Tuning a nanobody against a Roadblock/LAMTOR2 domain protein

The target is a Roadblock/LAMTOR2 domain-containing protein from a Deltaproteobacteria bacterium, and the sequence used here may be just one domain of it. The binder is a nanobody of 114 residues. Every structure and every effect on binding below comes from computation, not measurement.

Target sequence: MSKLPDRRRRRSHDVFEAIGFQLQACTEDAGLDAMVVADEDGLCLAAAGPADRCGEIAAHLPILGRQPGGFRGVLLADDGGIPADVQRFLIDGSELYVCAIGGDEDLRARQIARSIRGCARILASV

Starting nanobody: QVQLVESGGGLVQAGGSLRLSCAASGSLSGFDFYGWYRQAPGKQRELVAAITRSGILIYADSVKGRFTLSRDNAKNTVYLQMNSLKPEDTAVYYCNVLINGFYWGQGTQVTVSS

Backbone model:
């Protein structure tokens, strides 16, 4: 009972669900297209935006986020480029990556900083 | 196993253009990431432009609108068209592919004089 997989799975699920709600708030408040948090293997841990697109974006965040000072650039898909910022951050020695897509540069930077603080708060409460 | 060979570097005046080529030997089936990095003296290597497996093109802000990545699948080759070159673009440019591991070319020097 003290080491049950269900309790650990449920607690982990609740944490990433809470991070997802934070990302949703950040995205909506700034009019961004999406925000994604991924681990160092590119697994999407939480996202706000279309699920298929966010999972694809997450896979590339460790490469982008390891650039000096993070990544700032454009992702080209259908009818033009969408601006994207990617930053690496550490929680308890683990590398995580956050991406903000759309909006303007100042809005993306502010929501990235806000979401990093939110991740830190949520992960500290467990 | 993949081997990458860059070409097309050189000396050019500011405002000029160069086209870099990266020819791959071996299979690129299942690549995740294929593109160009650069490293200026005394600086860390940085991503310039790349294409993902799904066909998304990625450009760093420092080069967007000036550099264009393209592929010739028949020749297994990726090109970097560099226009409106600036002295800040001076660096060794490396081709890179991520396909079950990172593979790097030898690098080609680009020097932009003012």
């Amino acid at each position: 009972m003290s080491k049950l997989p269900d309790r650990r799975r449920r607690r982990s699920h609740d944490v990433f669900e809470a991070i997802g709600f934070q990302l949703q708030a950040c995205t909506e408040d700034a009019g961004l297209d999406a925000m994604v948090v991924a681990d160092e293997d590119g697994l999407c841990l939480a996202a706000a935006g279309p699920a298929d697109r966010c999972g694809e974006i997450a896979a590339h965040l460790p490469i982008l986020g390891r650039q000096p000072g993070g990544f700032r650039g454009v992702l080209l898909a259908d009818d033009g480029g969408i601006p994207a910022d990617v930053q690496r951050f550490l929680i308890d020695g683990s590398e995580l990556y956050v991406c903000a897509i759309g909006g303007d540069e100042d809005l993306r930077a502010r929501q990235i900083a806000r979401s990093i603080r939110g991740c830190a708060r949520i992960l500290a409460s467990v | 196993q993949v081997q990458l060979v860059e070409s097309g570097g050189g000396l050019v005046q500011a405002g000029g253009s160069l086209r870099l080529s990266c020819a791959a030997s071996g299979s690129l089936s299942g690549f995740d990431f294929y593109g160009w990095y650069r490293q200026a003296p005394g600086k860390q290597r940085e991503l310039v432009a790349a294409i993902t497996r799904s066909g998304i093109l990625i450009y760093a802000d420092s080069v967007k609108g000036r550099f264009t990545l393209s592929r010739d699948n028949a020749k297994n080759t990726v090109y970097l068209q560099m226009n409106s070159l600036k002295p800040e673009d001076t660096a060794v440019y490396y081709c890179n592919v991520l396909i079950n591991g990172f593979y790097w070319g030898q690098g080609t020097q680009v020097t932009v004089s003012s």

The site on the target has a helical side (Glu56, His60, Ile63 and Leu64) and a strand running from Phe71 to Leu76, with Gln67, Pro68 and Ala77 in adjoining loops. Residues are numbered sequentially along each chain, not by an antibody scheme.

In the starting model, the nanobody's CDR2 and the framework after it lie along that strand: binder Leu57, Tyr59 and Asp61 form backbone hydrogen bonds with target Leu76, Val74 and Arg72, respectively. Binder Phe33, Thr52, Ser54 and Phe102 meet the helical side. Each variant is built on, and compared with, the current lead, which at first is the starting nanobody.

Tyr59Trp in the binder's CDR2 greatly weakens predicted binding to the target. Tyr59 bonds through its backbone to target Val74 and packs against target Leu76, whereas the variant has no reliable pose. Tryptophan can make the same backbone bond, so its larger double ring may be the difficulty.

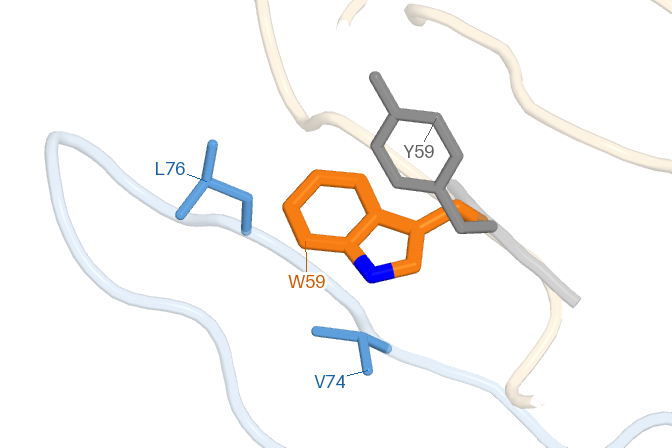
Tyr59Trp beside target Val74 and Leu76, with the old side chain in gray, the new one in orange and the target's residues in blue. In every panel, a dashed line is a polar contact in that particular model; the text goes by what most predictions agree on, which may be fewer bonds.

As a result of Thr52Lys/Ile58Val, predicted affinity decreases sharply. In the lead's CDR2, Thr52 rests on target His60, and Ile58 fills the space among target Leu64, Phe71 and Leu75. The variant cannot be placed with confidence. A long, charged lysine may fit poorly against the helix, and valine offers the hydrophobic patch less surface, but the two effects cannot be separated.

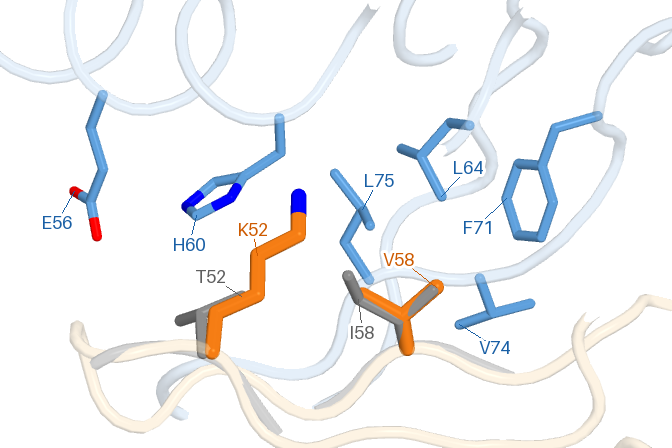
Thr52Lys/Ile58Val laid onto the earlier design's pose, with target Glu56, His60, Leu64, Phe71 and Leu75.

What Ile56Gln does, basically, is reduce predicted binding. This CDR2 isoleucine lies against target Leu75, and with glutamine the model finds no dependable arrangement. A polar amide is probably a poor partner for a leucine side chain.

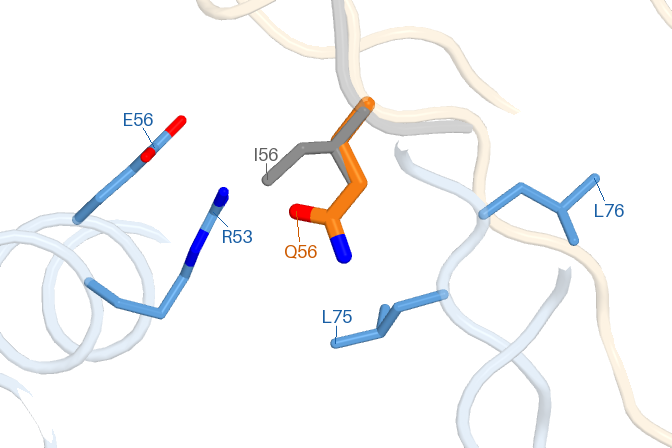
Ile56Gln laid onto the earlier design's pose, near target Arg53, Glu56, Leu75 and Leu76.

If Leu57Val/Tyr59Thr is engineered into this binder, the target is expected to find it a far looser partner. Both original residues pair with the target strand and cover target Leu76, and no convincing complex forms without them. Valine and threonine generally suit strands, so the loss may reflect side chains too short to cover that leucine.

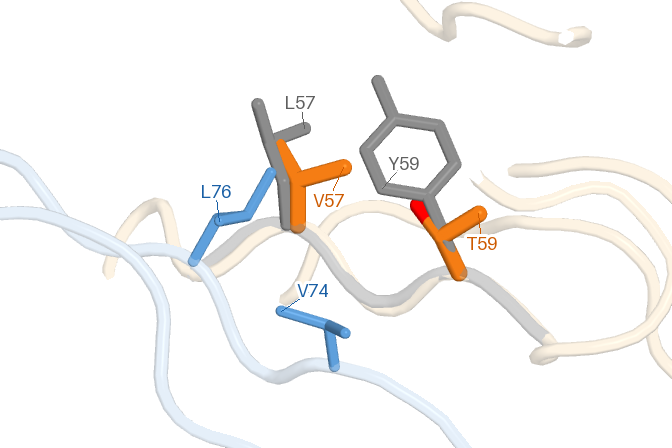
Leu57Val/Tyr59Thr next to target Val74 and Leu76.

Following Ile56Leu/Phe102Leu, this binder is predicted to bind the target more tightly. Binder Leu56 packs against target Leu75 just as isoleucine does. In CDR3, Leu102 gives up the phenylalanine's contact with target Ile63, and framework Leu47 stops packing against target Gln67. These contacts do not explain the gain, and neither replacement can be credited alone. Both are carried forward in the new lead.

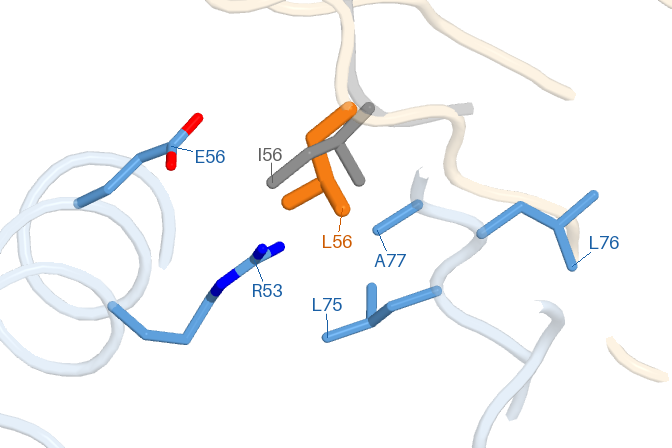
Ile56Leu among target Arg53, Glu56, Leu75, Leu76 and Ala77.

Asp32Pro/Thr52Leu/Leu57Val in the binder severely weakens modelled binding. In the current lead, Asp32 of CDR1 grazes target His60, Thr52 rests on that histidine and hydrogen-bonds to target Glu56, and Leu57 pairs with target Leu76. The variant has no trustworthy pose. Proline could distort CDR1, leucine could crowd the helix, or valine could leave the strand poorly covered.

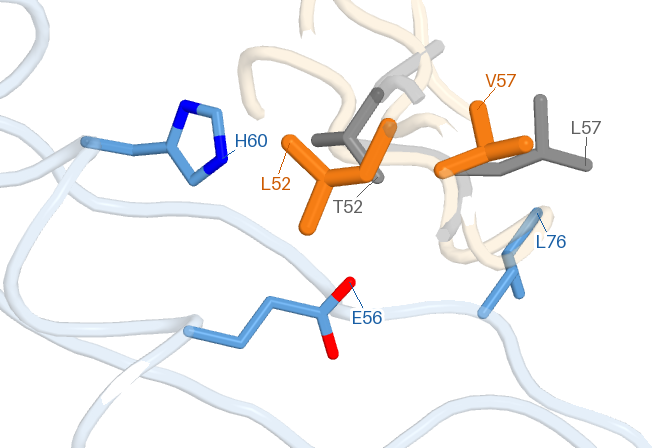
Thr52Leu and Leu57Val with target Glu56, His60 and Leu76.

As a result of Asp32Gly/Ser54Asp, computed affinity decreases steeply. Binder Ser54, in CDR2, hydrogen-bonds to target Glu56, while Asp32 only brushes target His60. The variant's placement is uncertain. Aspartate at 54 would set one negative charge against another, a plausible cause, although glycine may also loosen CDR1.

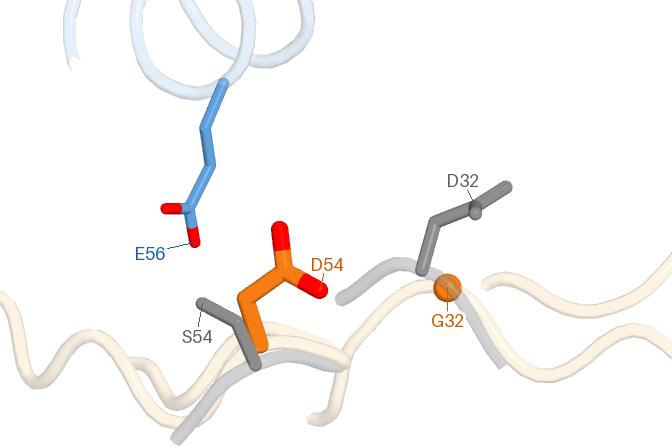
Asp32Gly/Ser54Asp laid onto the earlier design's pose, with target Glu56.

What Tyr59Asp/Leu98Ile does is reduce predicted binding. The nanobody adopts a different pose, in which Asp59 keeps neither the tyrosine's backbone bond to target Val74 nor its packing on target Leu76. In CDR3, where Leu98 only skims target Ile63, Ile98 now lies against target His60, Leu64 and Leu75. Those contacts belong to the altered pose, so they say little about isoleucine in the original one.

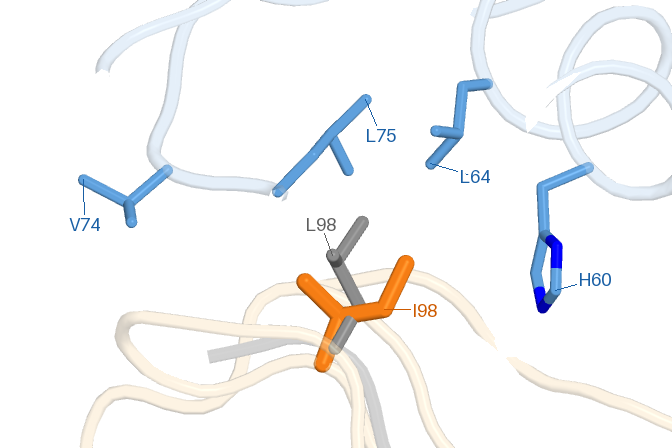
Leu98Ile with the old binder laid onto the new pose, near target His60, Leu64, Val74 and Leu75.

If Leu28Ile/Phe33Trp/Thr52Val is engineered into this binder, the target is predicted to find it a tighter partner. In CDR1, Trp33 keeps the phenylalanine's contact with target Ile63 and also reaches target Leu64. Val52, similar in shape to threonine, stays on target His60 but cannot hydrogen-bond to target Glu56. Position 28 has no lasting target contact with either residue, and binder Leu47 regains its packing on target Gln67. Broader hydrophobic cover of the helix may account for the gain, though no replacement is isolated. All three pass into the new lead.

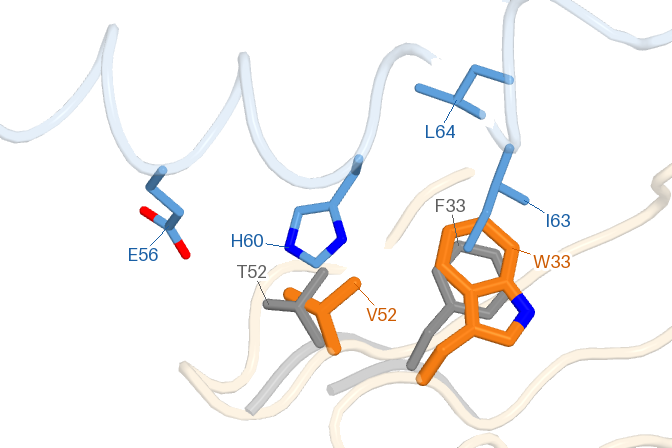
Phe33Trp and Thr52Val facing target Glu56, His60, Ile63 and Leu64.

Following Asp32Glu/Ser54Gly, this binder is expected to bind the target much less tightly. The model no longer settles on a credible complex. Glycine lacks the hydroxyl that serine offers target Glu56, which may matter more than lengthening the acidic residue at the fringe of target His60. Still, both changes at 54 so far come with a change at 32, so the cause stays open.

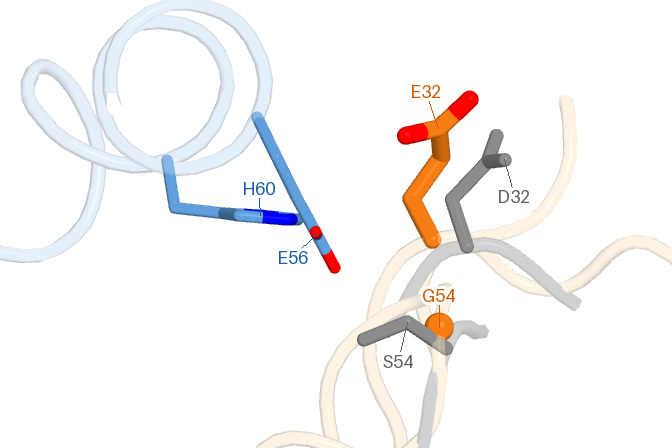
Asp32Glu/Ser54Gly near target Glu56 and His60.

Leu56Trp in the binder weakens predicted binding. In the current lead, Leu56 touches target Leu75 and Ala77. Tryptophan keeps those contacts and extends to target Arg53 and Ile57, so the lower ranking is not a matter of lost contact. Together with the glutamine result, this suggests that the position prefers a hydrophobic side chain of moderate size.

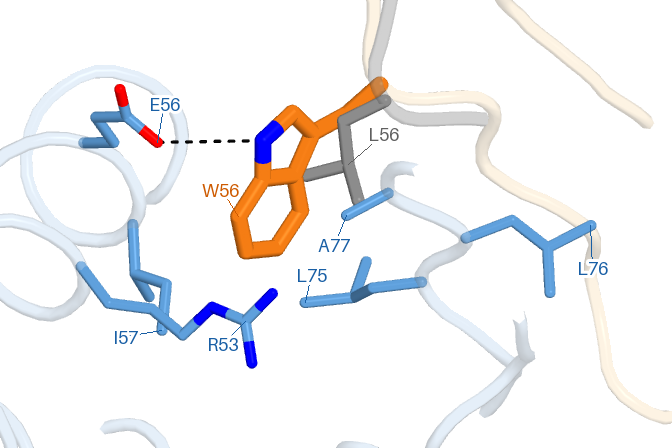
Leu56Trp amid target Arg53, Glu56, Ile57, Leu75, Leu76 and Ala77.

As a result of Ile58Phe/Leu98Val, predicted affinity roughly holds. Binder Phe58 stays on target Leu64 and Leu75 but trades target Phe71 for His60. Val98 loses the leucine's faint touch on target Ile63, and binder Leu47 comes away from its packing on target Gln67. The patch seems able to accept an aromatic ring, although the two replacements could be offsetting each other. The current lead stays.

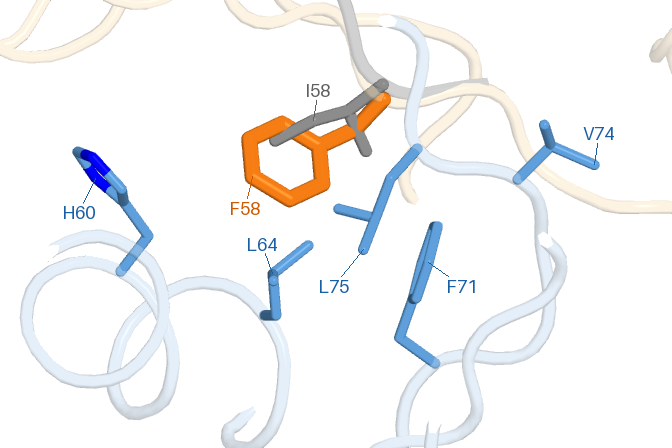
Ile58Phe with target His60, Leu64, Phe71, Val74 and Leu75.

What Gly30Ser/Trp33Phe does, basically, is reduce modelled binding by a wide margin. Back at phenylalanine, binder position 33 retains target Ile63 but no longer reaches target Leu64, and binder Leu47 again loses its packing on target Gln67. This fits a useful role for the larger ring. However, serine at 30, which like glycine makes no stable target contact, could also alter the shape of CDR1.

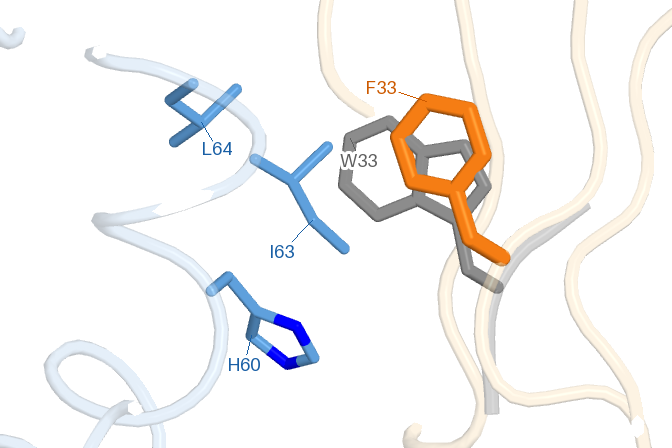
Trp33Phe opposite target His60, Ile63 and Leu64.

If Leu57Phe is engineered into this binder, the target is expected to find it a much looser partner. Leu57 both packs against target Leu76 and bonds to its backbone, and phenylalanine leaves the complex without a well-defined pose. This single replacement shows that being hydrophobic is not enough here. The strand pairing may depend on leucine's particular size and shape.

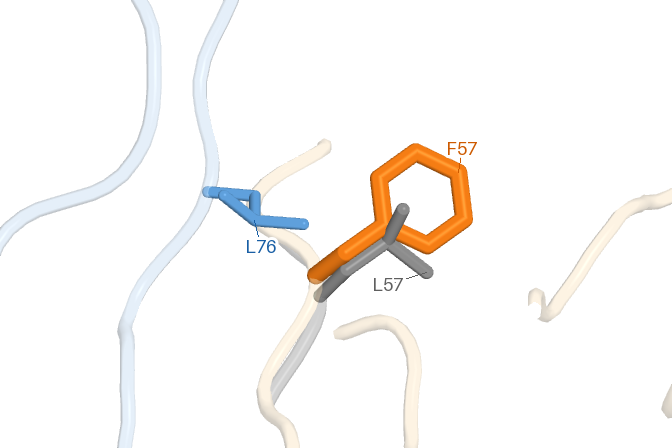
Leu57Phe beside target Leu76.

Following Leu98Ile, this binder is predicted to bind the target far more tightly. Both side chains make only glancing contact with target Ile63, so the contacts do not account for the gain. Isoleucine branches closer to the backbone and might steady CDR3, but that is conjecture. The result also suggests that the aspartate is the liability in Tyr59Asp/Leu98Ile, although that variant comes from an earlier lead. Ile98 is carried forward.

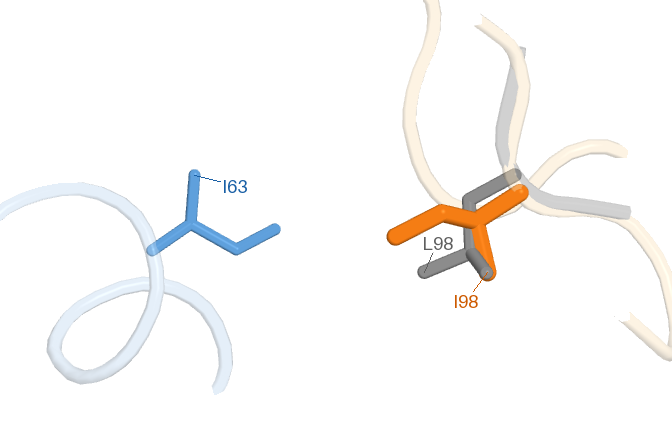
Leu98Ile near target Ile63.

Leu56Phe/Ile58Leu in the binder strongly weakens computed binding. In the current lead, both positions pack against target Leu75, and Ile58 also meets target Phe71. The variant yields no reliable complex. A ring at 56 may fit badly, as tryptophan seems to, or leucine's different branching may disturb the packing at 58.

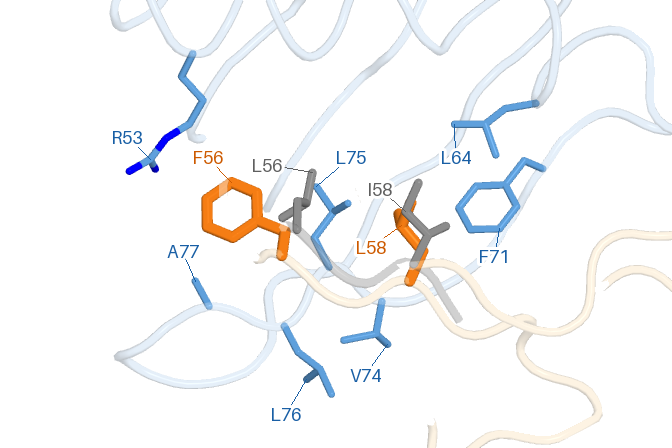
Leu56Phe/Ile58Leu with target Arg53, Leu64, Phe71, Leu75 and Ala77.

As a result of Ser54Gly/Leu56Ile/Leu57Gly, predicted affinity falls a long way. The original residues engage target Glu56, Leu75 and Leu76, respectively, and the variant cannot be confidently positioned. Isoleucine at 56 is compatible with the starting pose, so the glycines are the likelier cause. They remove a hydroxyl and a packing side chain while making CDR2 more flexible.

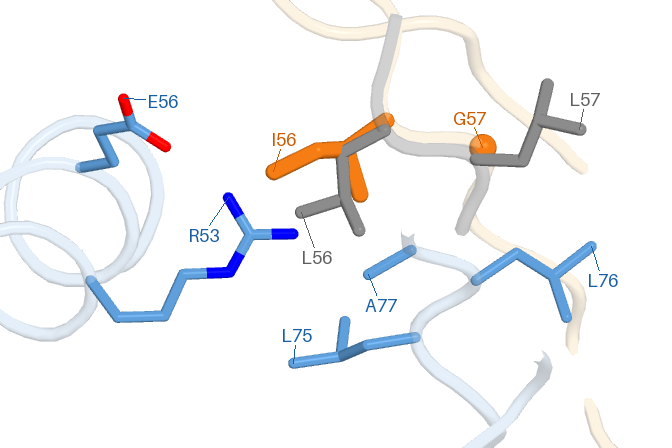
Leu56Ile and Leu57Gly near target Arg53, Glu56, Leu75, Leu76 and Ala77.

What Asp32Trp/Leu57His/Tyr59Asn does is greatly reduce expected binding. Binder Leu57 and Tyr59 pair with target Leu76 and Val74, and Asp32 lies at the edge of target His60. No dependable pose emerges for the variant. Histidine and asparagine are probably poor matches for this hydrophobic stretch of strand, though the bulky tryptophan could contribute too.

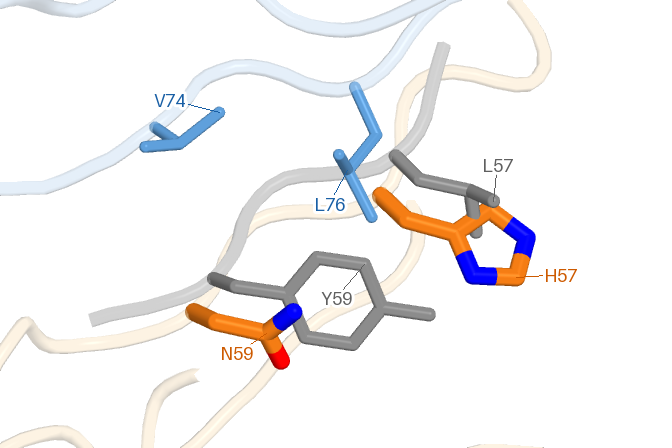
Leu57His and Tyr59Asn along target Val74 and Leu76.

If Tyr59Trp is engineered into the current lead, the target is predicted to find it a looser partner. This time the complex holds together, and Trp59 keeps the tyrosine's backbone bond to target Val74, so the contacts leave the decline unexplained. The penalty is milder than in the starting nanobody, perhaps because the improved interface tolerates it better, but tyrosine is preferred in both settings.

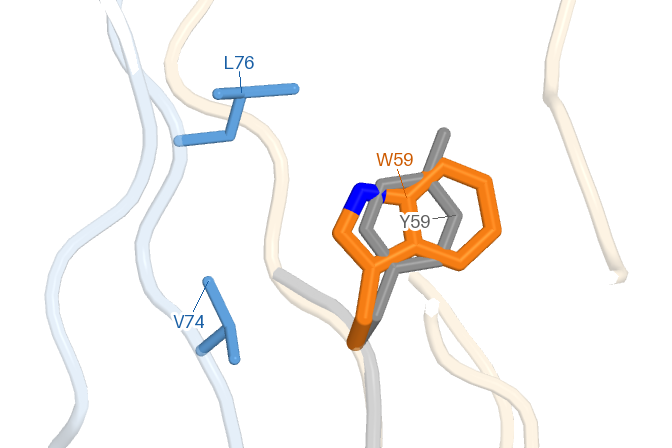
Tyr59Trp with target Val74 and Leu76.

The best design overall is the lead that emerges from Leu98Ile. It carries Leu28Ile/Phe33Trp/Thr52Val/Ile56Leu/Leu98Ile/Phe102Leu, has a confidently modelled interface and is predicted to bind far better than the starting nanobody.

Final nanobody: QVQLVESGGGLVQAGGSLRLSCAASGSISGFDWYGWYRQAPGKQRELVAAIVRSGLLIYADSVKGRFTLSRDNAKNTVYLQMNSLKPEDTAVYYCNVIINGLYWGQGTQVTVSS

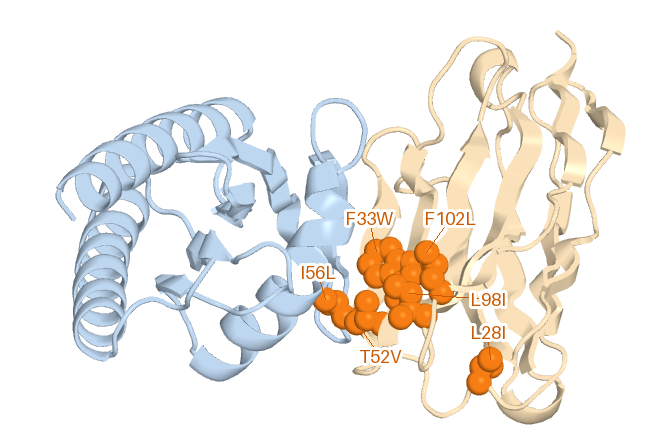
The whole final complex, with the target in pale blue, the binder in pale orange and the side chains that differ from the start as orange spheres.

Against this target, the predictions favor a binder that pairs with the strand through the backbones of Leu57, Tyr59 and Asp61, with leucine kept at 57 and tyrosine at 59. They favor a medium-sized aliphatic residue at binder 56, over target Leu75, and a hydrophobic one at 58, where isoleucine covers target Phe71 and Leu75. The binder's framework completes the surface, with Gln44 on target Pro68, Leu47 on target Gln67 and Phe71, and Lys64 on target Val74, although no variant alters these residues.

On the helical side, the favored combination is binder Trp33, which in the final model lies on target His60 and Ile63, a compact Val52 against target His60, and Ser54 hydrogen-bonded to target Glu56. The support for these comes from combined replacements. Isoleucine at binder 98 has the clearest individual benefit, despite hardly meeting the target.

The predictions argue against glutamine or tryptophan at binder 56, phenylalanine at 57 and tryptophan at 59. Less directly, they discourage long side chains at 52, acid or glycine at 54, changes at 32, and small or polar replacements at 57 and 59. The modelled site appears to reward a close fit along its strand and helix more than added bulk.